Q: What surface does the binder cover on this target, an Asp23/Gls24 family envelope stress response protein from Bacillaceae? Here are the sequences.

Target: MALKMRRSVVGMVRKSLENGSLYIKNDVLAMIASICAEETEGVTIVSGLKDGVSSILHRNFHKNGITVIEEEEGIALEVKIAVEYGLEIKKTCERLQQAILHEIKSMTDISVSSLTIKVEGLTNSKVLVTN

Starting minibinder: EEEVEEIIREAEREFLRIFRKAQRLGLGRNPRPRMELSGDRLRRSLYFEDDEPDIFLEFPLRR

Co-folded model of the target and the binder:
Amino acid sequence: MALKMRRSVVGMVRKSLENGSLYIKNDVLAMIASICAEETEGVTIVSGLKDGVSSILHRNFHKNGITVIEEEEGIALEVKIAVEYGLEIKKTCERLQQAILHEIKSMTDISVSSLTIKVEGLTNSKVLVTN
Amino acid sequence: EEEVEEIIREAEREFLRIFRKAQRLGLGRNPRPRMELSGDRLRRSLYFEDDEPDIFLEFPLRR
């Protein structure tokens, strides 16, 4: 039984348009960030067991190392990553940040008030290489 | 009537931009577009895998 049907907008971010509104699931925003990370050299998303049990209550969404926080005027994003050993961490994070901002802006025009890249560790490039 | 036409143009422009980007990024295996007129509003929706929309636009229309 669908009670009040408020469920259709729960977990969605709303963006006001000139004559209407855009609604997009937090899952979709996280998927965009994940794709950006997969396409960014030297970046691996770090996810834990807590990501699978995170609550959507309080406008927070956690999935696969990505947190989407709904705010009055847009969203805040947090992405936990590991950077390949030997790469410049600052430059790598900047590339990921620009990719995420670009894709979200171009697709949804949603404002991203903050985009935090948390470097949780380092990865080896291919095999057990210690540098 | 001119305002309704402008609203429909905005909805189509925004939806096509979203739809093309979703296809380019590979969001969803087979994204399915839908248009729905319900009462005095227009909804353009994009479904990825479920029967619930993953993205939608909603525009009130004048009569």

A: It covers an exposed strand, the loop before it and neighboring helices. The binder's third strand pairs with the target's Ser21, Tyr23 and Lys25, while its first helix and the following loop lie against the helices bearing the target's Ile35 and Met107. All structures and binding effects here are computed, not measured, and may be mistaken.

Q: What comes of the first round's mutations to the binder, leucine in place of Asp54 and asparagine in place of Phe59?

A: They are predicted to be severely damaging, leaving no reliable pose. Asp54 pairs backbones and forms a salt bridge with the target's Lys25, while Phe59 rests on the target's Leu17, Asn19 and Gly20. Removing a charge and an aromatic ring may loosen both ends of the strand.

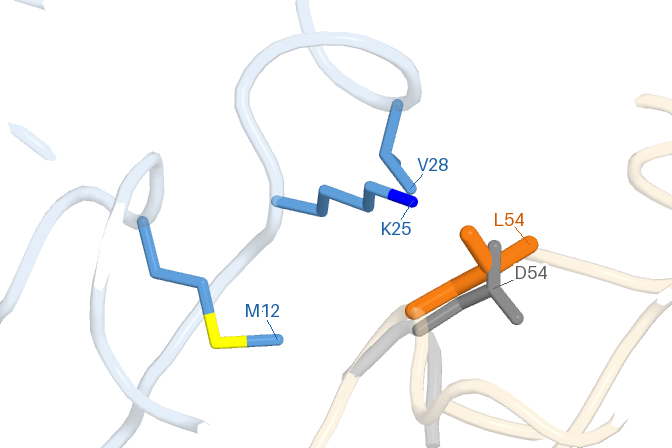
Leucine in place of Asp54 near the target's Met12, Lys25 and Val28, with the old side chain gray, the new one orange and target residues blue. In every panel, a dashed line is a polar contact in that particular model; only those that persist from model to model count as bonds in the text.

Q: What about glutamine in place of Leu25 and histidine in place of Pro53?

A: This pair is predicted to be very damaging, and its placement becomes uncertain. Leu25 sits in the first helix against the target's Ile35, a hydrophobic partner ill suited to an amide. Pro53 only grazes the target but could shape its own loop.

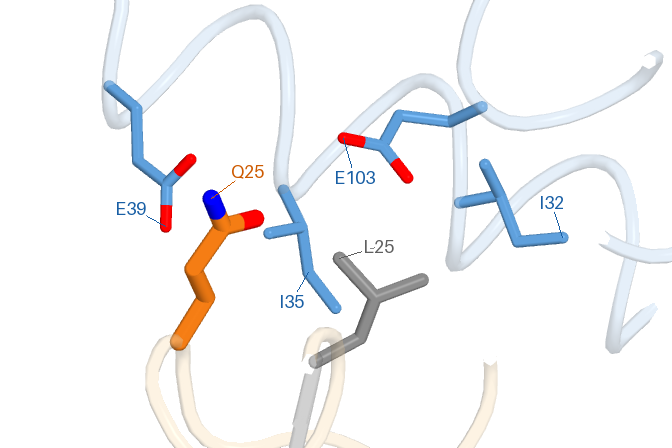
Glutamine in place of Leu25, overlaid on the earlier pose, near the target's Ile32, Ile35 and Glu103.

Q: And valine in place of Ala22 with asparagine in place of Phe48?

A: The combination is predicted to be heavily damaging. Valine, like alanine, just brushes the target's Met107. Phe48, in a loop, covers the target's Val28 and Met31, and the small, polar asparagine loses that packing, which seems the likelier cause. Binder Lys21 also loses its salt bridge.

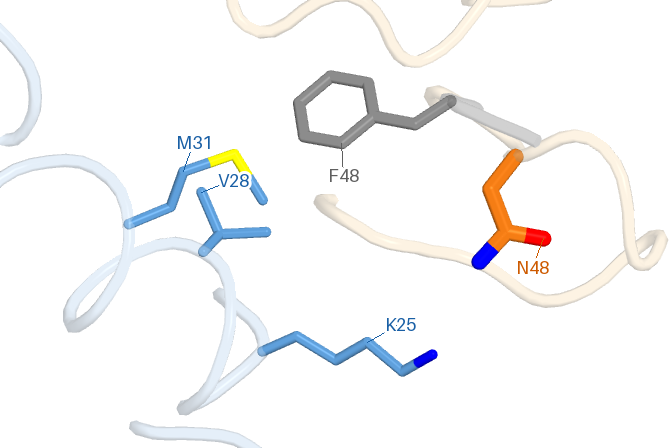
Asparagine in place of Phe48 near the target's Lys25, Val28 and Met31.

Q: How does serine in place of Glu10 fare alongside isoleucine in place of Glu52?

A: They are predicted to be tolerated, without gain, so the start remains the running best. Serine gives up hydrogen bonds to the target's Glu18 and Asn19 but removes a negative charge beside that glutamate, perhaps an even trade. Loop position 52 hardly reaches the target either way.

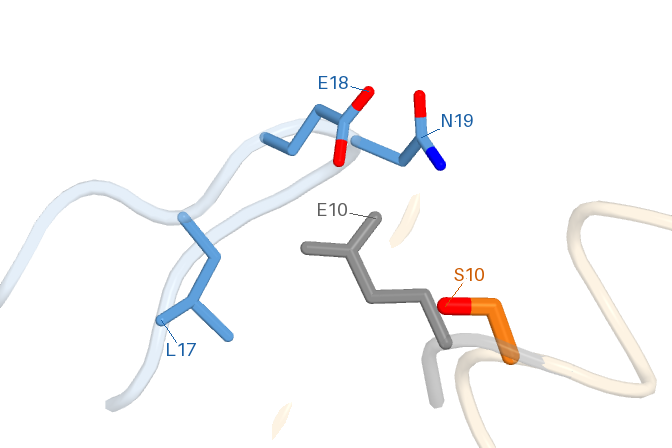
Serine in place of Glu10 near the target's Leu17, Glu18 and Asn19.

Q: What happens with proline in place of Leu25 and tryptophan in place of Phe48?

A: Together they are predicted to be damaging. Proline loses the target's Ile35 and may distort the helix. Tryptophan, despite its size, only skims the target's Val28 and leaves Met31, so an aromatic ring alone may not suffice.

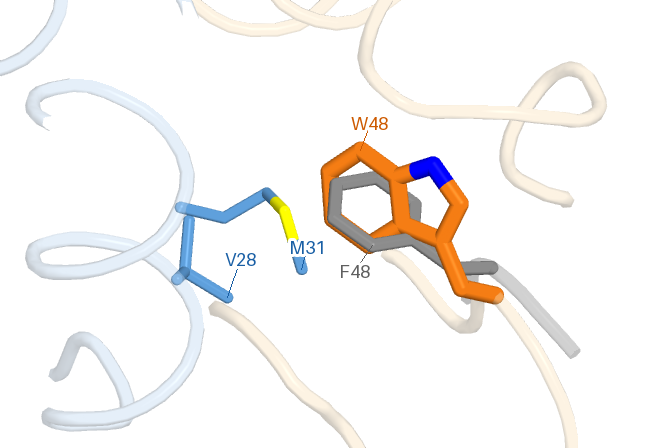
Tryptophan in place of Phe48 near the target's Val28 and Met31.

Q: Take asparagine in place of Leu27 and alanine in place of Leu57.

A: These are predicted to be severely damaging, with no dependable pose. Leu27 reaches from its loop onto the target's Met31, Ile32, Ile35 and Met107, and strand residue Leu57 meets the target's Leu22. Either a polar replacement or a shortened one could undo this hydrophobic packing.

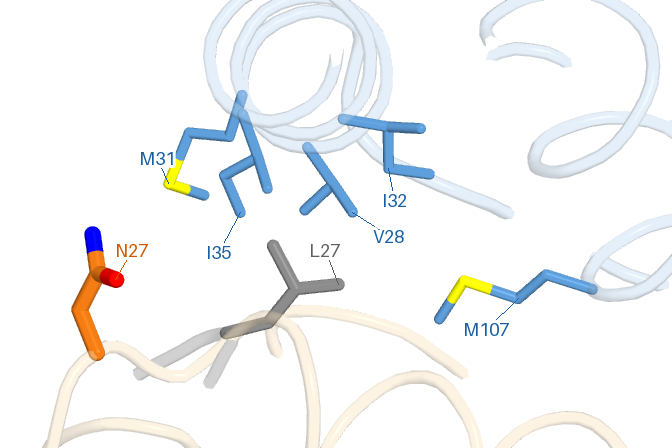
Asparagine in place of Leu27, overlaid on the earlier pose, near the target's Met31, Ile32, Ile35 and Met107.

Q: What of proline in place of Ile55 and glutamine in place of Leu57?

A: The pair is predicted to be highly damaging, and the binder cannot be placed with confidence. Ile55 normally nestles against the target's Ile24 and Val28. Proline lacks the backbone NH used in sheet pairing, and glutamine would bring a polar group to the target's Leu22.

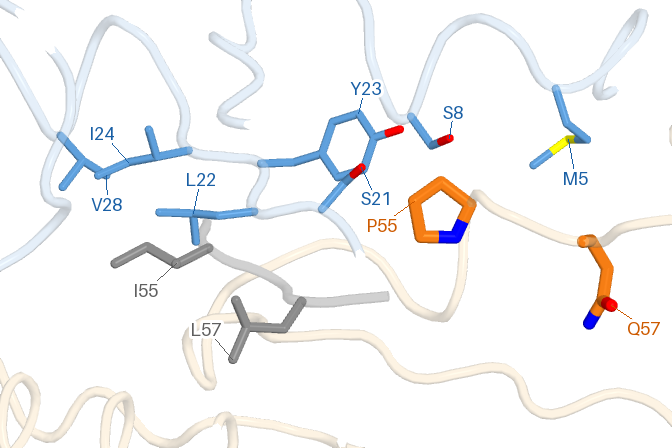
Proline in place of Ile55 and glutamine in place of Leu57, overlaid on the earlier pose, near the target's Leu22, Ile24 and Val28.

Q: How about glycine in place of Lys21 with valine in place of Ala22?

A: This is predicted to be advantageous and becomes the running best. Glycine surrenders a salt bridge to the target's Glu103, a hydrogen bond to Ser106 and most contact with Met107, while valine still only brushes Met107. Binder Arg17 gains a hydrogen bond to the target's Lys105 backbone. The helix may settle better without lysine, though the contacts do not clearly explain the gain.

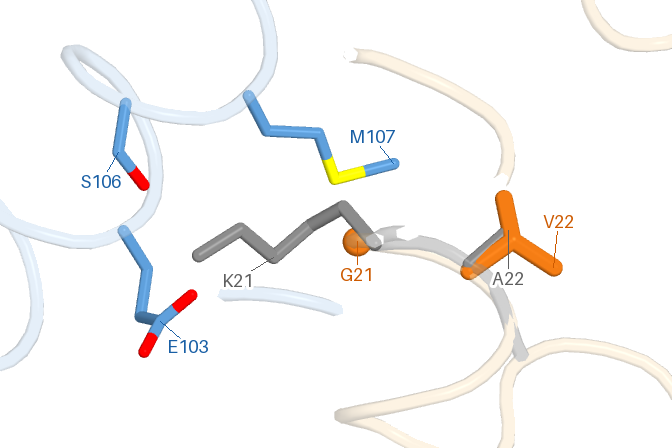
Glycine in place of Lys21 and valine in place of Ala22 near the target's Glu103, Ser106 and Met107.

Q: On that design, what do arginine in place of Ile18 and glutamine in place of Leu57 do?

A: They are predicted to be severely damaging, and no trustworthy pose emerges. Ile18 from the helix and Leu57 from the strand converge on the target's Leu22. Burying charged or polar groups there is probably costly.

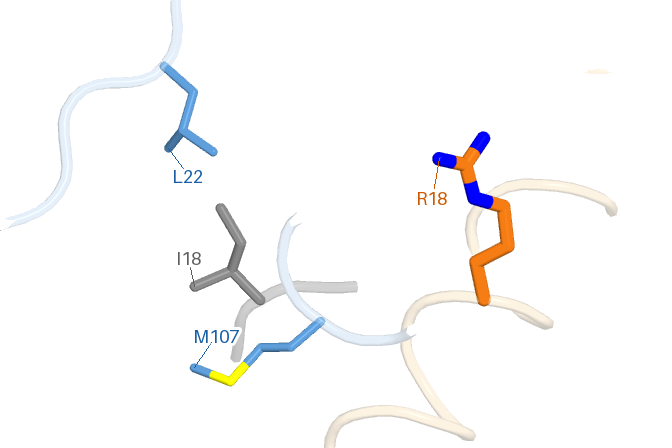
Arginine in place of Ile18, overlaid on the earlier pose, near the target's Leu22 and Met107.

Q: And leucine in place of Ile18 with glutamate in place of Arg20?

A: These are predicted to be tolerated, leaving the running best unchanged. Leucine keeps hydrophobic contact with the target's Leu22 and also reaches Met107. Position 20 has no lasting target contact with either charge.

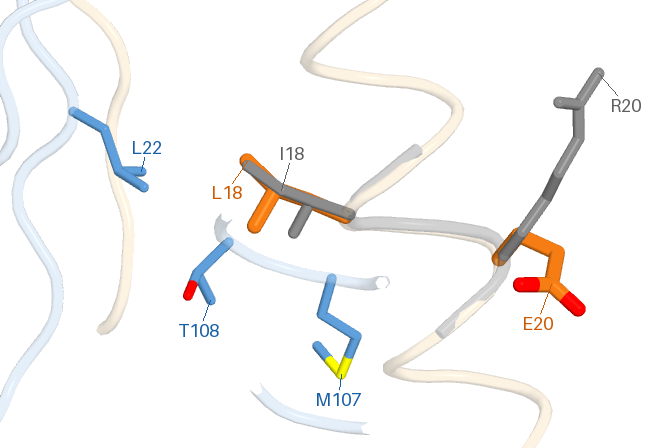
Leucine in place of Ile18 and glutamate in place of Arg20 near the target's Leu22, Met107 and Thr108.

Q: What follows from valine in place of Gly21 and glutamate in place of Val22?

A: The change is predicted to be very damaging, leaving the pose unresolved. Both positions border the target's Met107. Branched valine might crowd it in a way that flexible lysine avoids, or glutamate might sit poorly beside its nonpolar side chain.

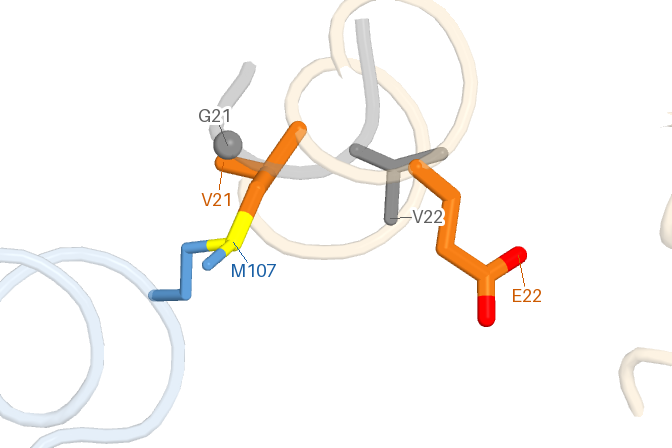
Valine in place of Gly21 and glutamate in place of Val22 near the target's Met107.

Q: What about arginine in place of Glu3 and tyrosine in place of Arg44?

A: They are predicted to be advantageous, and both join the running best. Neither position, in the first helix and second strand respectively, holds steady contact with the target before or after. Binder Ile18 now packs against the target's Met107 and Thr108, so the benefit may be indirect, but its cause is unclear.

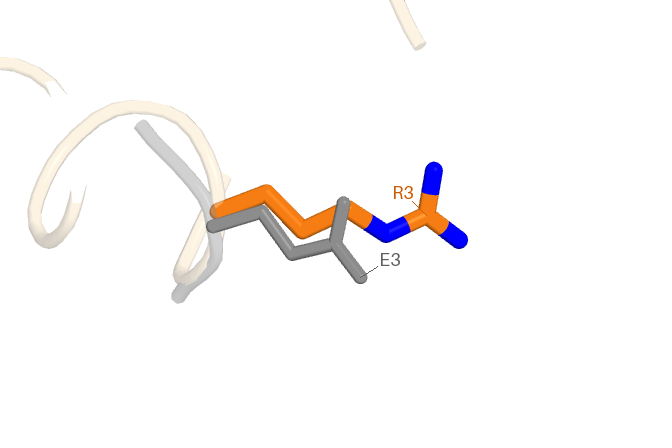
Arginine in place of Glu3, with no target residue near enough to draw.

Q: From there, how do threonine in place of Ile18 and tryptophan in place of Arg24 fare?

A: The prediction is that they are strongly damaging. Threonine retains only faint contact with the target's Leu22 and Met107 and brings a hydroxyl into nonpolar surroundings. Tryptophan lies against the target's Ile35 and Glu103 but sacrifices arginine's salt bridge to that glutamate. Either could be responsible.

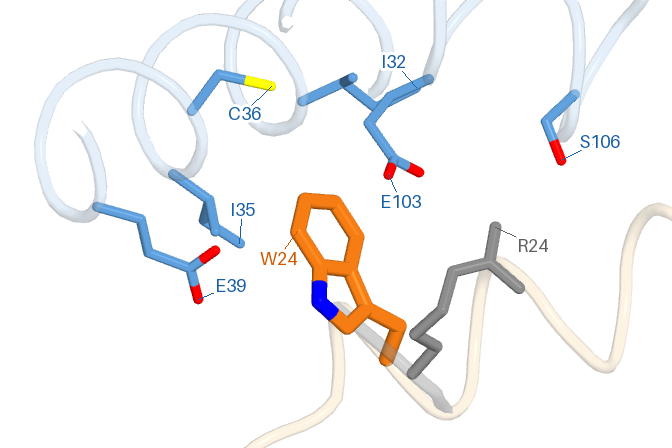
Tryptophan in place of Arg24 near the target's Ile35, Glu103 and Ser106.

Q: And valine in place of Phe48 with tyrosine in place of Ile55?

A: This combination is predicted to be severely damaging. Valine, apparently too short, loses the target's Val28 and Met31. Tyrosine keeps the target's Ile24 but trades Val28 for Leu22, and binder Leu27 slips off the target's Ile32.

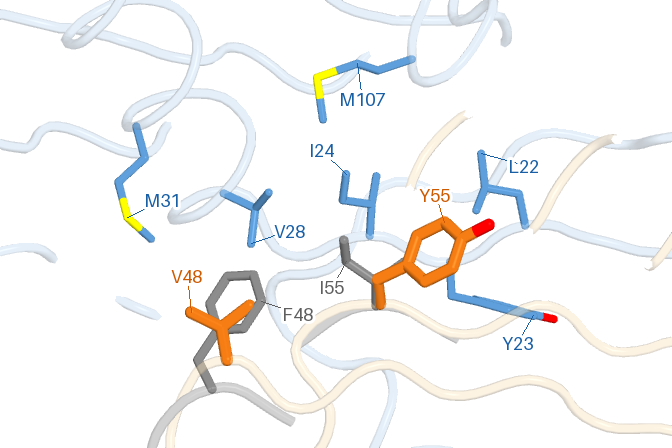
Tyrosine in place of Ile55 and valine in place of Phe48 near the target's Ile24, Val28 and Met31.

Q: What comes of valine in place of Ile18 and isoleucine in place of Glu52?

A: They are predicted to be tolerated, so the running best stands. Position 52 stays peripheral, and valine touches the target's Leu22 and Met107 as lightly as threonine does. Looser packing alone therefore seems not to explain the threonine round, which points to polarity or the accompanying tryptophan.

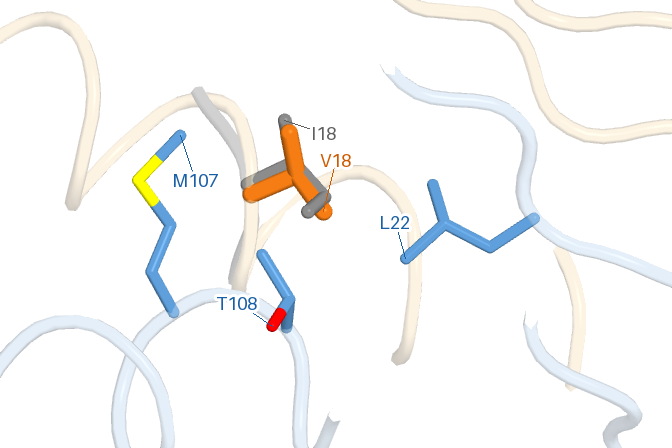
Valine in place of Ile18 near the target's Leu22, Met107 and Thr108.

Q: How about isoleucine in place of Leu25 and tyrosine in place of Pro53?

A: That pairing is predicted to be damaging. Isoleucine keeps leucine's current partners, the target's Ile32, Ile35 and Glu103, and adds Met107, while tyrosine reaches the target's Arg7. However, binder Ile18 and Leu27 both lose Met107, and Ile18 loses Thr108, suggesting that the new contacts displace useful ones.

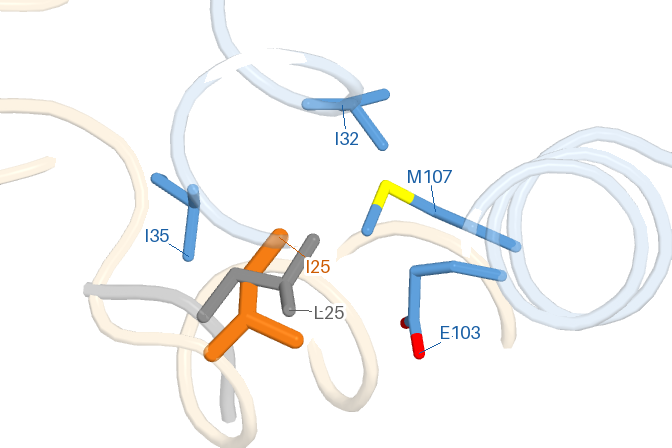
Isoleucine in place of Leu25 near the target's Ile32, Ile35, Glu103 and Met107.

Q: What about threonine in place of Glu10 and aspartate in place of Phe56?

A: These are predicted to be damaging. Aspartate preserves backbone pairing with the target's Tyr23 but loses the ring's packing on Tyr23 and Met12. Threonine drops the hydrogen bonds to the target's Glu18 and Asn19, and binder Arg17 loses its bonds to the target backbone. Since serine is tolerated at position 10, the missing ring is the stronger suspect.

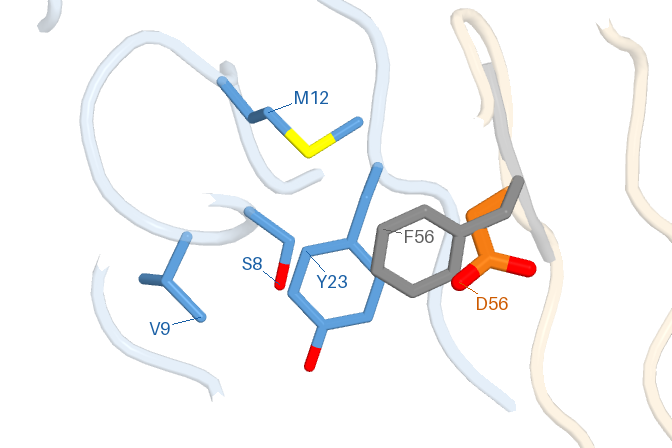
Aspartate in place of Phe56 near the target's Met12 and Tyr23.

Q: And tyrosine in place of Leu25 with tyrosine in place of Ile55?

A: Together they are predicted to be damaging. Tyr25 gains a hydrogen bond to the target's Glu103 and contact with Met107 but leaves Ile32, while Tyr55 loses the target's Val28. Binder Leu27 loses the target's Ile32 and Met107, so the rings may be too bulky.

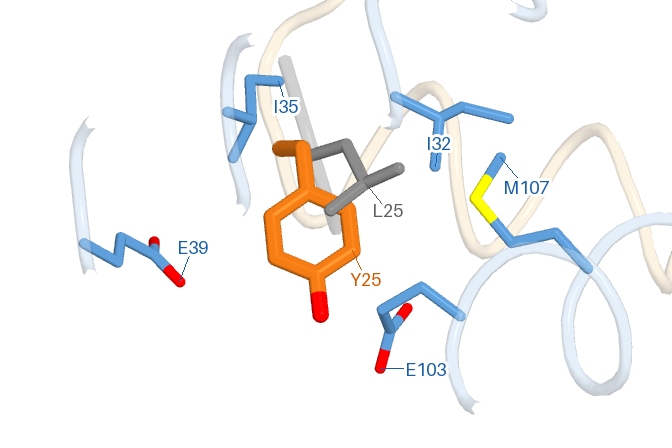
Tyrosine in place of Leu25 near the target's Ile32, Ile35, Glu103 and Met107.

Q: Which design comes out best overall?

A: The one carrying Arg3, Gly21, Val22 and Tyr44, which is predicted to improve on the start and has a confidently modelled interface.

Final sequence: EERVEEIIREAEREFLRIFRGVQRLGLGRNPRPRMELSGDRLRYSLYFEDDEPDIFLEFPLRR

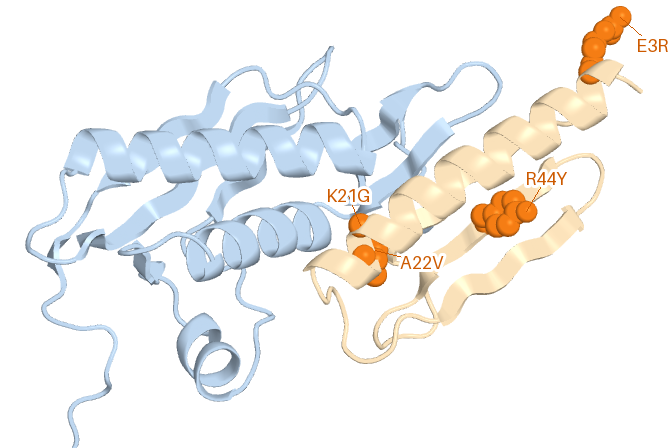
The final complex, with the target pale blue, the binder pale orange and side chains differing from the start as orange spheres.

Q: What does this target want from a binder?

A: The predictions favor a paired strand backed by closely fitted hydrophobic side chains, though mutations made in pairs leave individual contributions uncertain. On the binder's strand, they favor Asp54 beside the target's Lys25, aliphatic Ile55 and Leu57 against its Ile24 and Leu22, and aromatic Phe56 and Phe59 over its Tyr23 and Asn19.

Against the target's helices, they favor binder Leu25 and Leu27 around Ile35, Phe48 over Val28 and Met31, and Arg24 opposite Glu103. Binder position 18 accepts isoleucine, leucine or valine, glycine and valine suit positions 21 and 22 together, and positions 10, 20 and 52 appear flexible. The predictions argue against polar groups at the hydrophobic contacts, proline within the helix or paired strand, and larger rings that add contacts at their neighbors' expense.